Shaping an antibody against a CPXCG motif protein from Hahella

The target is a CPXCG motif-containing cysteine-rich protein from Hahella: MIYHLNTYLYLPEKVEMLRYCEVSCPYCGETQTVAVDCSTEIQDYYEDCRICCRSMSMHVTCSYEGEVLDLSVRSEDEA

The starting binder is an antibody Fv: VH: QITLKESGPTLVKPTQTLTLTCTVSGFSLTSAAVHWIRQPPGKALEWLGVIQSDGRTKYNAAFMSRLTITKDNSKNQVVLTMNNMDPVDTATYYCARLDGTEGGLGYWGQGTLVTVSS VL: DIQMTQSPSSLSASVGDRVTITCKASQDVRYKLAWYQQKPGKAPKLLIYDVIFRATGVPDRFSGSGYGTDFTFTISSLQPEDIATYFCQQDRGSRLTFGQGTKLEIK

Predicted complex (target, then binder):
Amino acid sequence: MIYHLNTYLYLPEKVEMLRYCEVSCPYCGETQTVAVDCSTEIQDYYEDCRICCRSMSMHVTCSYEGEVLDLSVRSEDEA
Amino acid sequence: QITLKESGPTLVKPTQTLTLTCTVSGFSLTSAAVHWIRQPPGKALEWLGVIQSDGRTKYNAAFMSRLTITKDNSKNQVVLTMNNMDPVDTATYYCARLDGTEGGLGYWGQGTLVTVSS
Amino acid sequence: DIQMTQSPSSLSASVGDRVTITCKASQDVRYKLAWYQQKPGKAPKLLIYDVIFRATGVPDRFSGSGYGTDFTFTISSLQPEDIATYFCQQDRGSRLTFGQGTKLEIK
């Protein structure tokens, strides 16, 4: 666990639907934290890996209540 | 331990080409990107560009016409080449990389001051 | 490219004061915003990443907030060692842009 249960600073104060998730880069394998804006239920977009800067294909499904139901991170070759 | 170190000439004449080398240790250039950033004396930081793990590059549009970043993965070296130097290009030049755990430029070289003067 | 505009450009405050610095992006950078401290003759030191998270070893008097285009950096109780220049930085799309900096002095 990368944070303690009594730490409340992991949630953004200004975006109620923002959720932080851990992902692994499909290119370099490095784990990193990404933020997902769950105000939209189904999303496809690109986000660059922080370490290698290669473009990761993000697919997100959120509940109407703002929970992340599924987060898939793929390389361009996995399409 | 991740380290980066800039090396190259500290004095360049106007119109000459600057070549700087960033030597890295503690990580592979095939798994991480390296950024070049400069800071003119007393002024703000200016991002120059990045070379990605796969060798692709992105450049600041203001420098794109005279800037090249290359690397040699086996030598752990990233090379900055900037053509047609001018006295306004006098700055401290840094290479840096992001920290995947902490999401910011966590690793910086010590910087090298390059003076462009007749 | 995305421009980052900081305000104020300089600031003078007393030990114990609350200090606030703002940064505005010309385009939406989402959560891709970091804050750095730079002392003379040294490379910048990362303080805050992803808007709100403190880097390892950074005291809890340093904090950040915001999302998208408007960001705030706060020192809750200024200490003598906090004399420095502070920069915001965005990294959306792996294209970095820095604010022009805020020079902080103690009265």

Numbering runs sequentially along each chain. Binder residues always carry VH or VL, and residues without a prefix are the target's. Every structure and binding outcome here comes from computation, not experiment.

The site spans strands bearing L18, Y20, E30 to A35 and Y45 to D48, and a loop bearing R50, I51 and C52, followed by C53 and R54. Acidic E47 and D48 thus sit near basic R50. At the start, VH holds the loop while VL reaches across the strands.

How would you describe the impact of VH S53->Y / VH E102->N / VL S94->N on binding? Negative, most likely. In the starting design, VH S53 pairs its backbone with C52, VH E102 grazes R50, and VL S94 hydrogen-bonds to D48 and rests against C53. The new design cannot be placed reliably on the target, so no single edit can be blamed. The start remains the current lead.

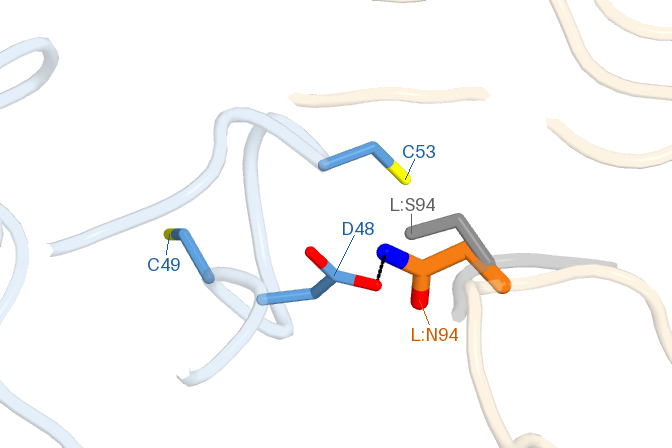
VL S94->N beside D48, C49 and C53, with the old side chain gray, the new one orange and the target's residues blue. Here and below, any dashes link polar atoms that lie close in one sampled model; the description keeps to bonds found in a majority of the models.

What happens to binding in the VH E102->I design? It likely goes down. The CDR-H3 glutamate only brushes R50, and the isoleucine version has no dependable pose, so the contacts leave the drop unexplained. The current lead stays.

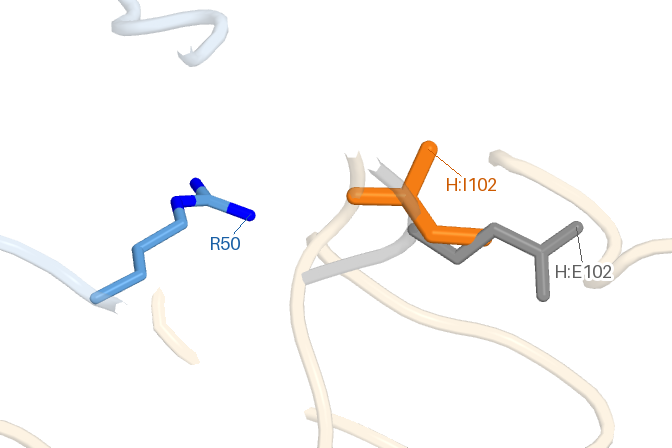
VH E102->I near R50, with the variant laid onto the earlier design's pose.

Is VH Q52->A / VH E102->I / VL G93->N predicted to be the better binder? Yes, predicted better, and it becomes the current lead. In CDR-H2, VH Q52 hydrogen-bonds to the backbone of C53; alanine gives up that bond and lies against both C52 and C53. Backbone pairing with I51 passes from VH A33 to VH S53, and VH V50 now meets C53. VH I102 and VL N93 only skim R50 and D48, respectively. The smaller side chain may let CDR-H2 settle closer, though this design does not isolate it.

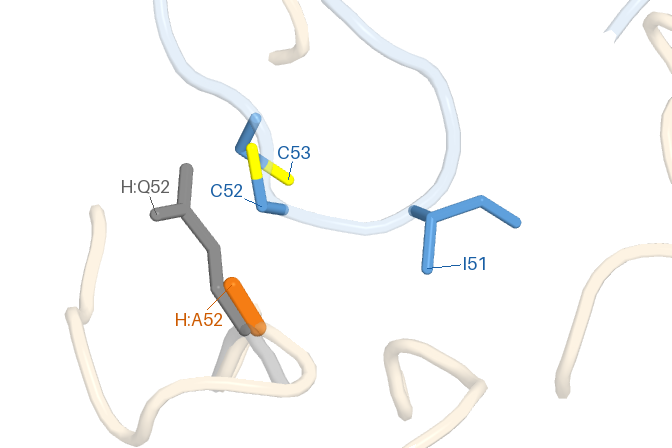
VH Q52->A beside I51, C52 and C53, with the old binder laid onto the new pose.

How would VH V50->I / VH D54->K / VH G103->R change the interaction? It would likely weaken it, so the edits are dropped. VH I50 still meets C53, VH K54 reaches C28, and VH R103 gains a salt bridge to E47 and a bond to the T33 backbone. However, that arginine also presses against the like-charged R50, and VH K58 loses a bond to the C53 backbone. These costs may outweigh the gains.

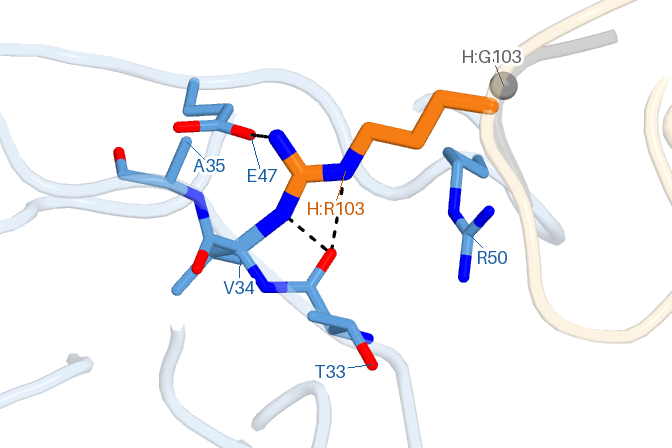
VH G103->R with T33, E47 and R50.

What is the expected outcome of VH A33->S? Probably improved binding. This CDR-H1 alanine sits loosely by R50, I51 and C53, whereas serine hydrogen-bonds to the R50 backbone. Elsewhere, VL R30 gains a bond to Y45 and VL I52 meets Y20. The hydroxyl seems to satisfy a backbone group while adding little bulk, and the edit is kept.

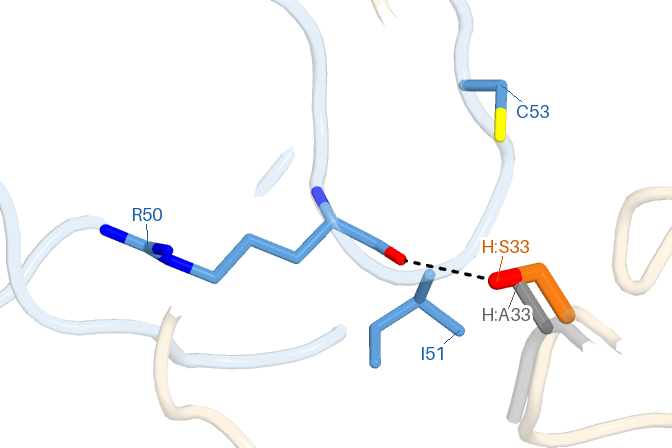
VH A33->S beside R50, I51 and C53.

Is VH D99->I / VH G106->D / VL D91->H expected to increase affinity? Yes, an increase is expected, and all three carry forward. None of the old residues touches the target steadily. Now VL H91 in CDR-L3 hydrogen-bonds to R50, VH I99 grazes R50 and I51, and VH D106 still has no steady partner. VH G100 also gains backbone pairing with T33, and VH S31 a bond to E30. These bonds plausibly help, but the credit cannot be divided among the edits.

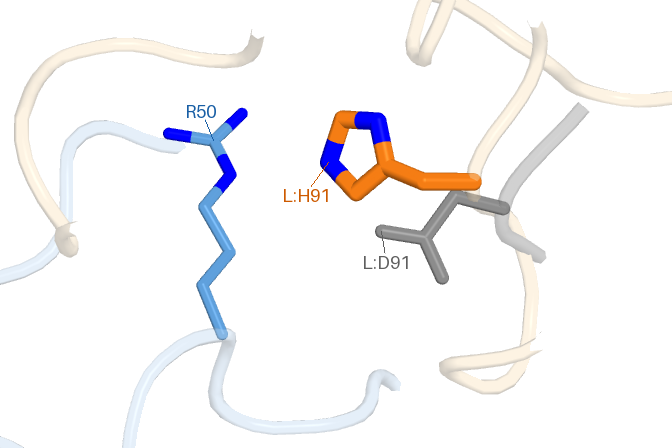
VL D91->H beside R50.

How would you describe the impact of VL K32->L? Positive, most likely, making this the current lead. The CDR-L1 lysine forms a salt bridge with E47 but also sits close to R50. Leucine touches both only lightly, and VL S94 gains packing against D48. Removing a positive charge near R50 may be worth more than the salt bridge.

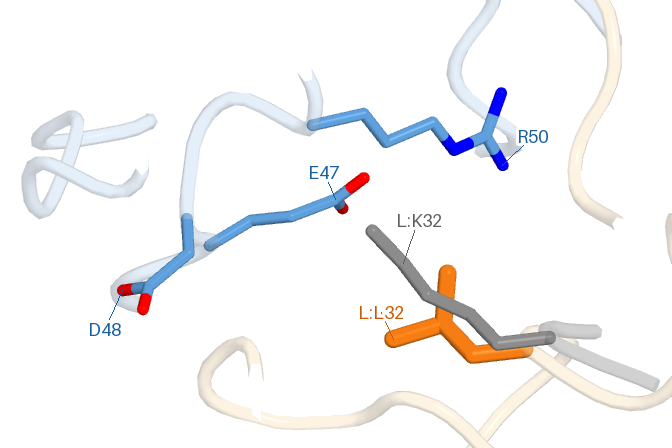
VL K32->L with E47, D48 and R50.

What happens to binding with VL R30->Y / VL H91->D / VL N93->D? It likely falls sharply, and the current lead holds. VL R30 bonds to the A35 backbone and Y45 and pairs with E47; tyrosine keeps none of this. VL D91 loses the histidine's bond to R50, and VL D93 puts a negative charge near D48. Any of the three could hurt.

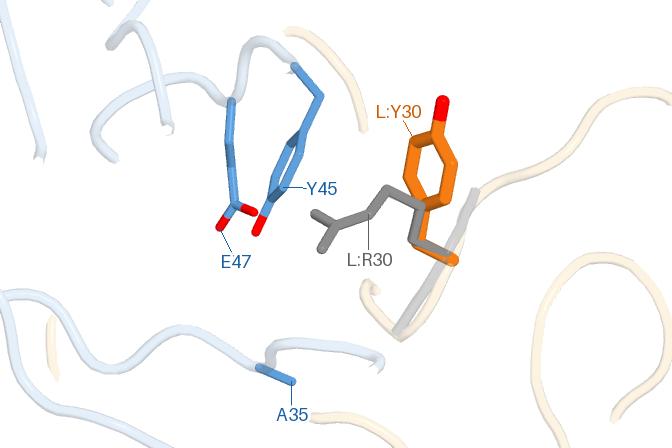
VL R30->Y with A35, Y45 and E47.

Is VH G100->Q predicted to be the better binder? No, predicted far worse. Glutamine lies against E30, T31, Q32 and I51 and bonds to the T31 backbone. Yet the glycine's backbone pairing with T33 disappears, as does the bond from VH S31 to E30. Glycine stays, and its lack of a side chain may be what lets CDR-H3 pair with this strand at T33.

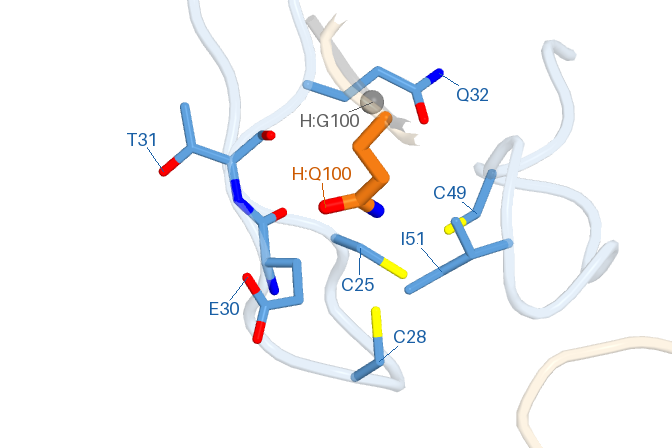
VH G100->Q among E30, T31, Q32 and I51.

How would VH I102->L / VL R30->I / VL S94->A change the interaction? It would likely weaken it greatly, so nothing is kept. VH I102 hardly engages R50, but the VL edits remove the charge that pairs with E47 and the hydroxyl that bonds to D48. Losing both partners of the acidic pair is a plausible cause, though there is no trustworthy pose to check.

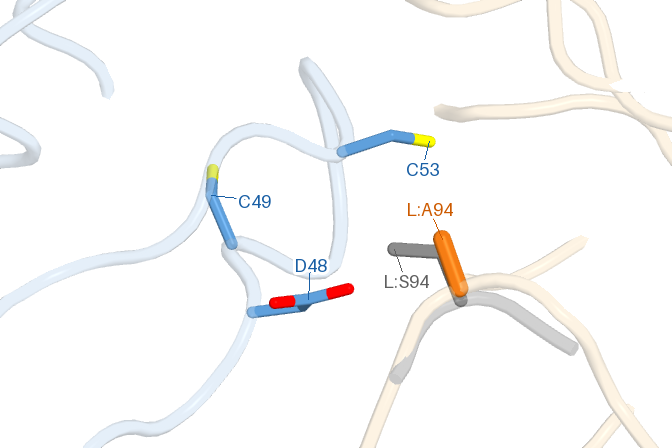
VL S94->A beside D48, C49 and C53.

What is the expected outcome of VH A52->L / VL L32->Y / VL H91->D? Probably much diminished binding, leaving the current lead in place. VL Y32 gains a bond to E47, and VL D91 trades the histidine's hydrogen bond for a salt bridge with R50. VH L52 still contacts C52 and C53, but VH S33 loses R50 and I51, and VH V50 loses C53. Disruption on the VH side may outweigh the new VL contacts.

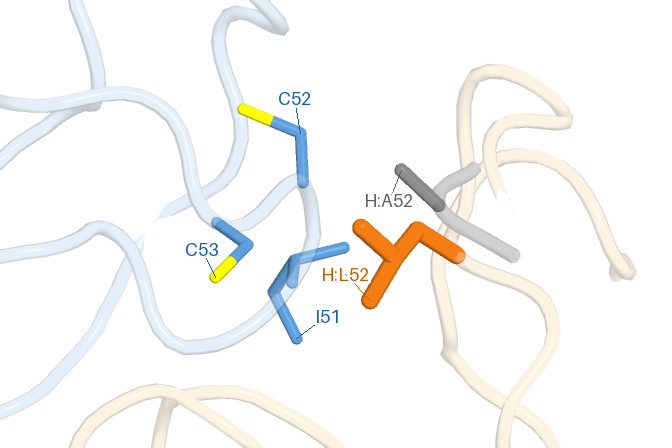
VH A52->L beside I51, C52 and C53.

Is VH A32->S / VH G100->F / VL S94->K expected to increase affinity? No; a large decrease is expected, and the edits are discarded. In the current lead, VH A32 just brushes I51, VH G100 pairs with T33, and VL S94 bonds to D48. Bulky replacements at the latter two may not fit, but the new pose is too uncertain to tell.

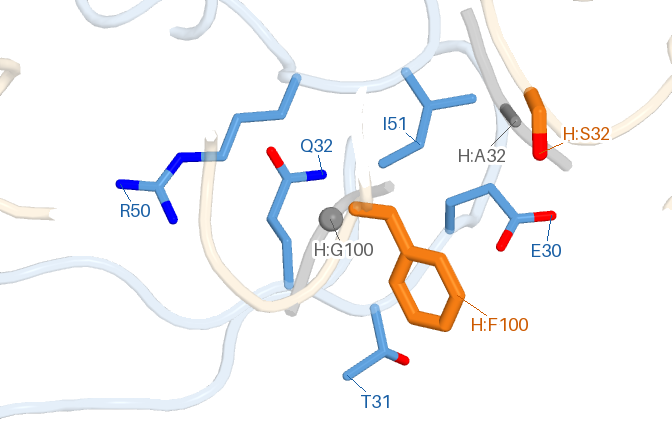
VH G100->F / VH A32->S with E30, T31, Q32, R50 and I51.

How would you describe the impact of VH G100->T / VL F53->Y / VL H91->D? Strongly negative, most likely, so the current lead stands. VL Y53 lies against Y20 as the phenylalanine does, but VL D91 lets go of R50. Threonine at VH 100, like glutamine, gains packing on Q32 and I51 while losing the T33 pairing, which again suggests that a side chain is unwelcome there.

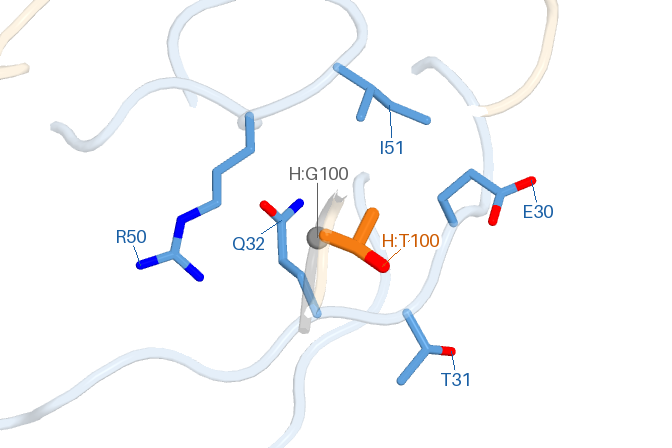
VH G100->T with E30, T31, Q32, R50 and I51.

What happens to binding with VL R30->D? It likely goes down. The arginine's contacts with A35, Y45 and E47 give way to a carboxylate near the negative E47. Lost bonds and repulsion probably both contribute, and arginine is retained.

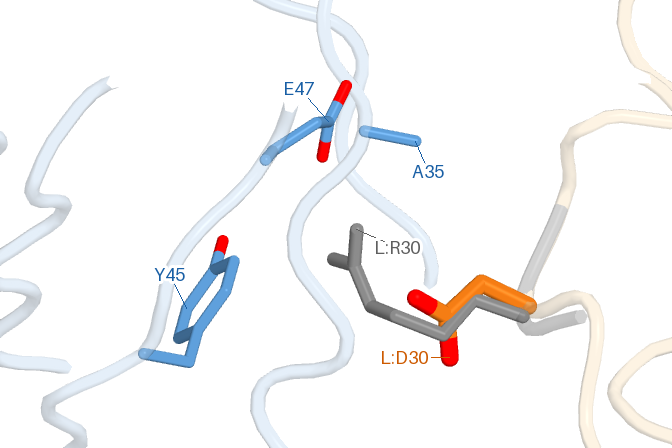
VL R30->D with A35, Y45 and E47.

Is VH A52->M predicted to be the better binder? No, predicted far worse. Methionine keeps contact with C52 and C53, and VH R56 gains a bond to the C52 backbone, but VH V50 leaves C53 and VL R30 leaves Y45. The longer side chain may shift how the whole Fv sits, and it is not kept.

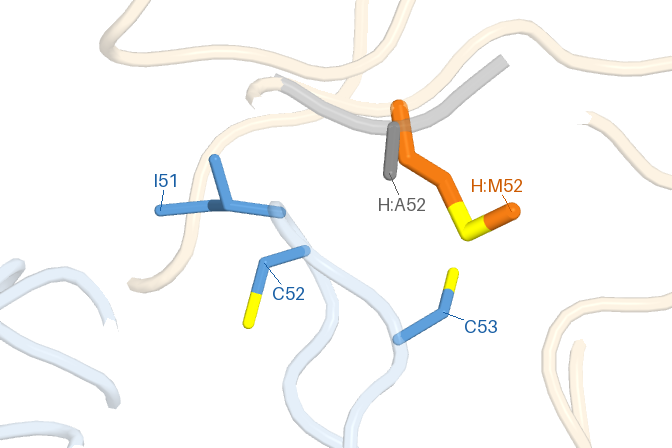
VH A52->M beside I51, C52 and C53.

How would VH A52->L alone change the interaction? It would likely weaken it greatly, so alanine stays. Leucine still touches C52 and C53, but VH S33 again loses R50 and I51, and VH V50 loses C53. This edit suffices to reproduce those losses from the earlier triple, probably by wedging its neighbours off the loop.

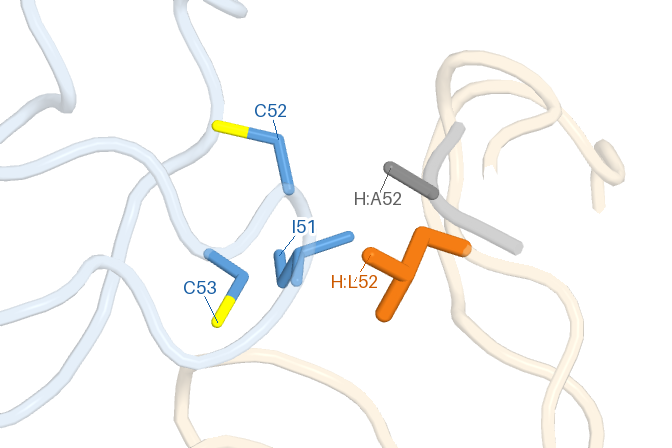
VH A52->L with I51, C52 and C53.

What is the expected outcome of VH T101->S / VH G103->V / VL D50->V? Probably much diminished binding, and none is kept. VH S101 stays peripheral, and VH V103 leans on R50, which the glycine only grazes. In CDR-L2, VL V50 rests against Y20 but gives up the aspartate's salt bridge to R50. VL H91 also loses its bond to R50, although VL Y31 gains one. Leaving R50 without its countercharge may be the main cost.

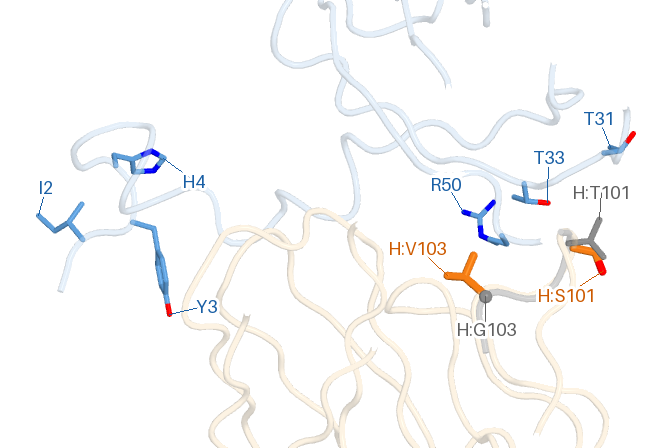
VH T101->S / VH G103->V with T31, T33 and R50.

The best design overall, predicted to bind far better than the start, carries VH A33->S / VH Q52->A / VH D99->I / VH E102->I / VH G106->D / VL K32->L / VL D91->H / VL G93->N and is modelled with a confident interface: VH: QITLKESGPTLVKPTQTLTLTCTVSGFSLTSASVHWIRQPPGKALEWLGVIASDGRTKYNAAFMSRLTITKDNSKNQVVLTMNNMDPVDTATYYCARLIGTIGGLDYWGQGTLVTVSS VL: DIQMTQSPSSLSASVGDRVTITCKASQDVRYLLAWYQQKPGKAPKLLIYDVIFRATGVPDRFSGSGYGTDFTFTISSLQPEDIATYFCQQHRNSRLTFGQGTKLEIK

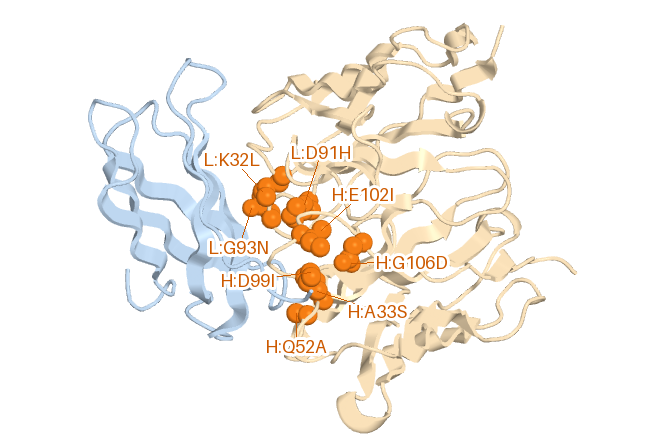
The whole final complex, with the target pale blue, the binder pale orange and side chains that differ from the start as orange spheres.

What does this target want from a binder? Along its backbone, the predictions favor small residues: serine at VH 33 bonding to R50, alanine at VH 52 against C52 and C53, and glycine at VH 100 pairing with T33. For its charged side chains they favor matched partners: VL R30 for E47 and, on the evidence of combined edits only, VL S94 for D48 and VL D50 with VL H91 for R50. VH S53 on I51, VH K58 on D48, and the aromatic VL Y31, VL F53 and VL Y67 on the strands round out the modelled interface. The predictions argue against bulk at VH 52 or VH 100, positive charge crowding R50, and negative charge beside E47 or D48. They also disfavor edits that gain contacts at the expense of the backbone bonds to T33 and R50.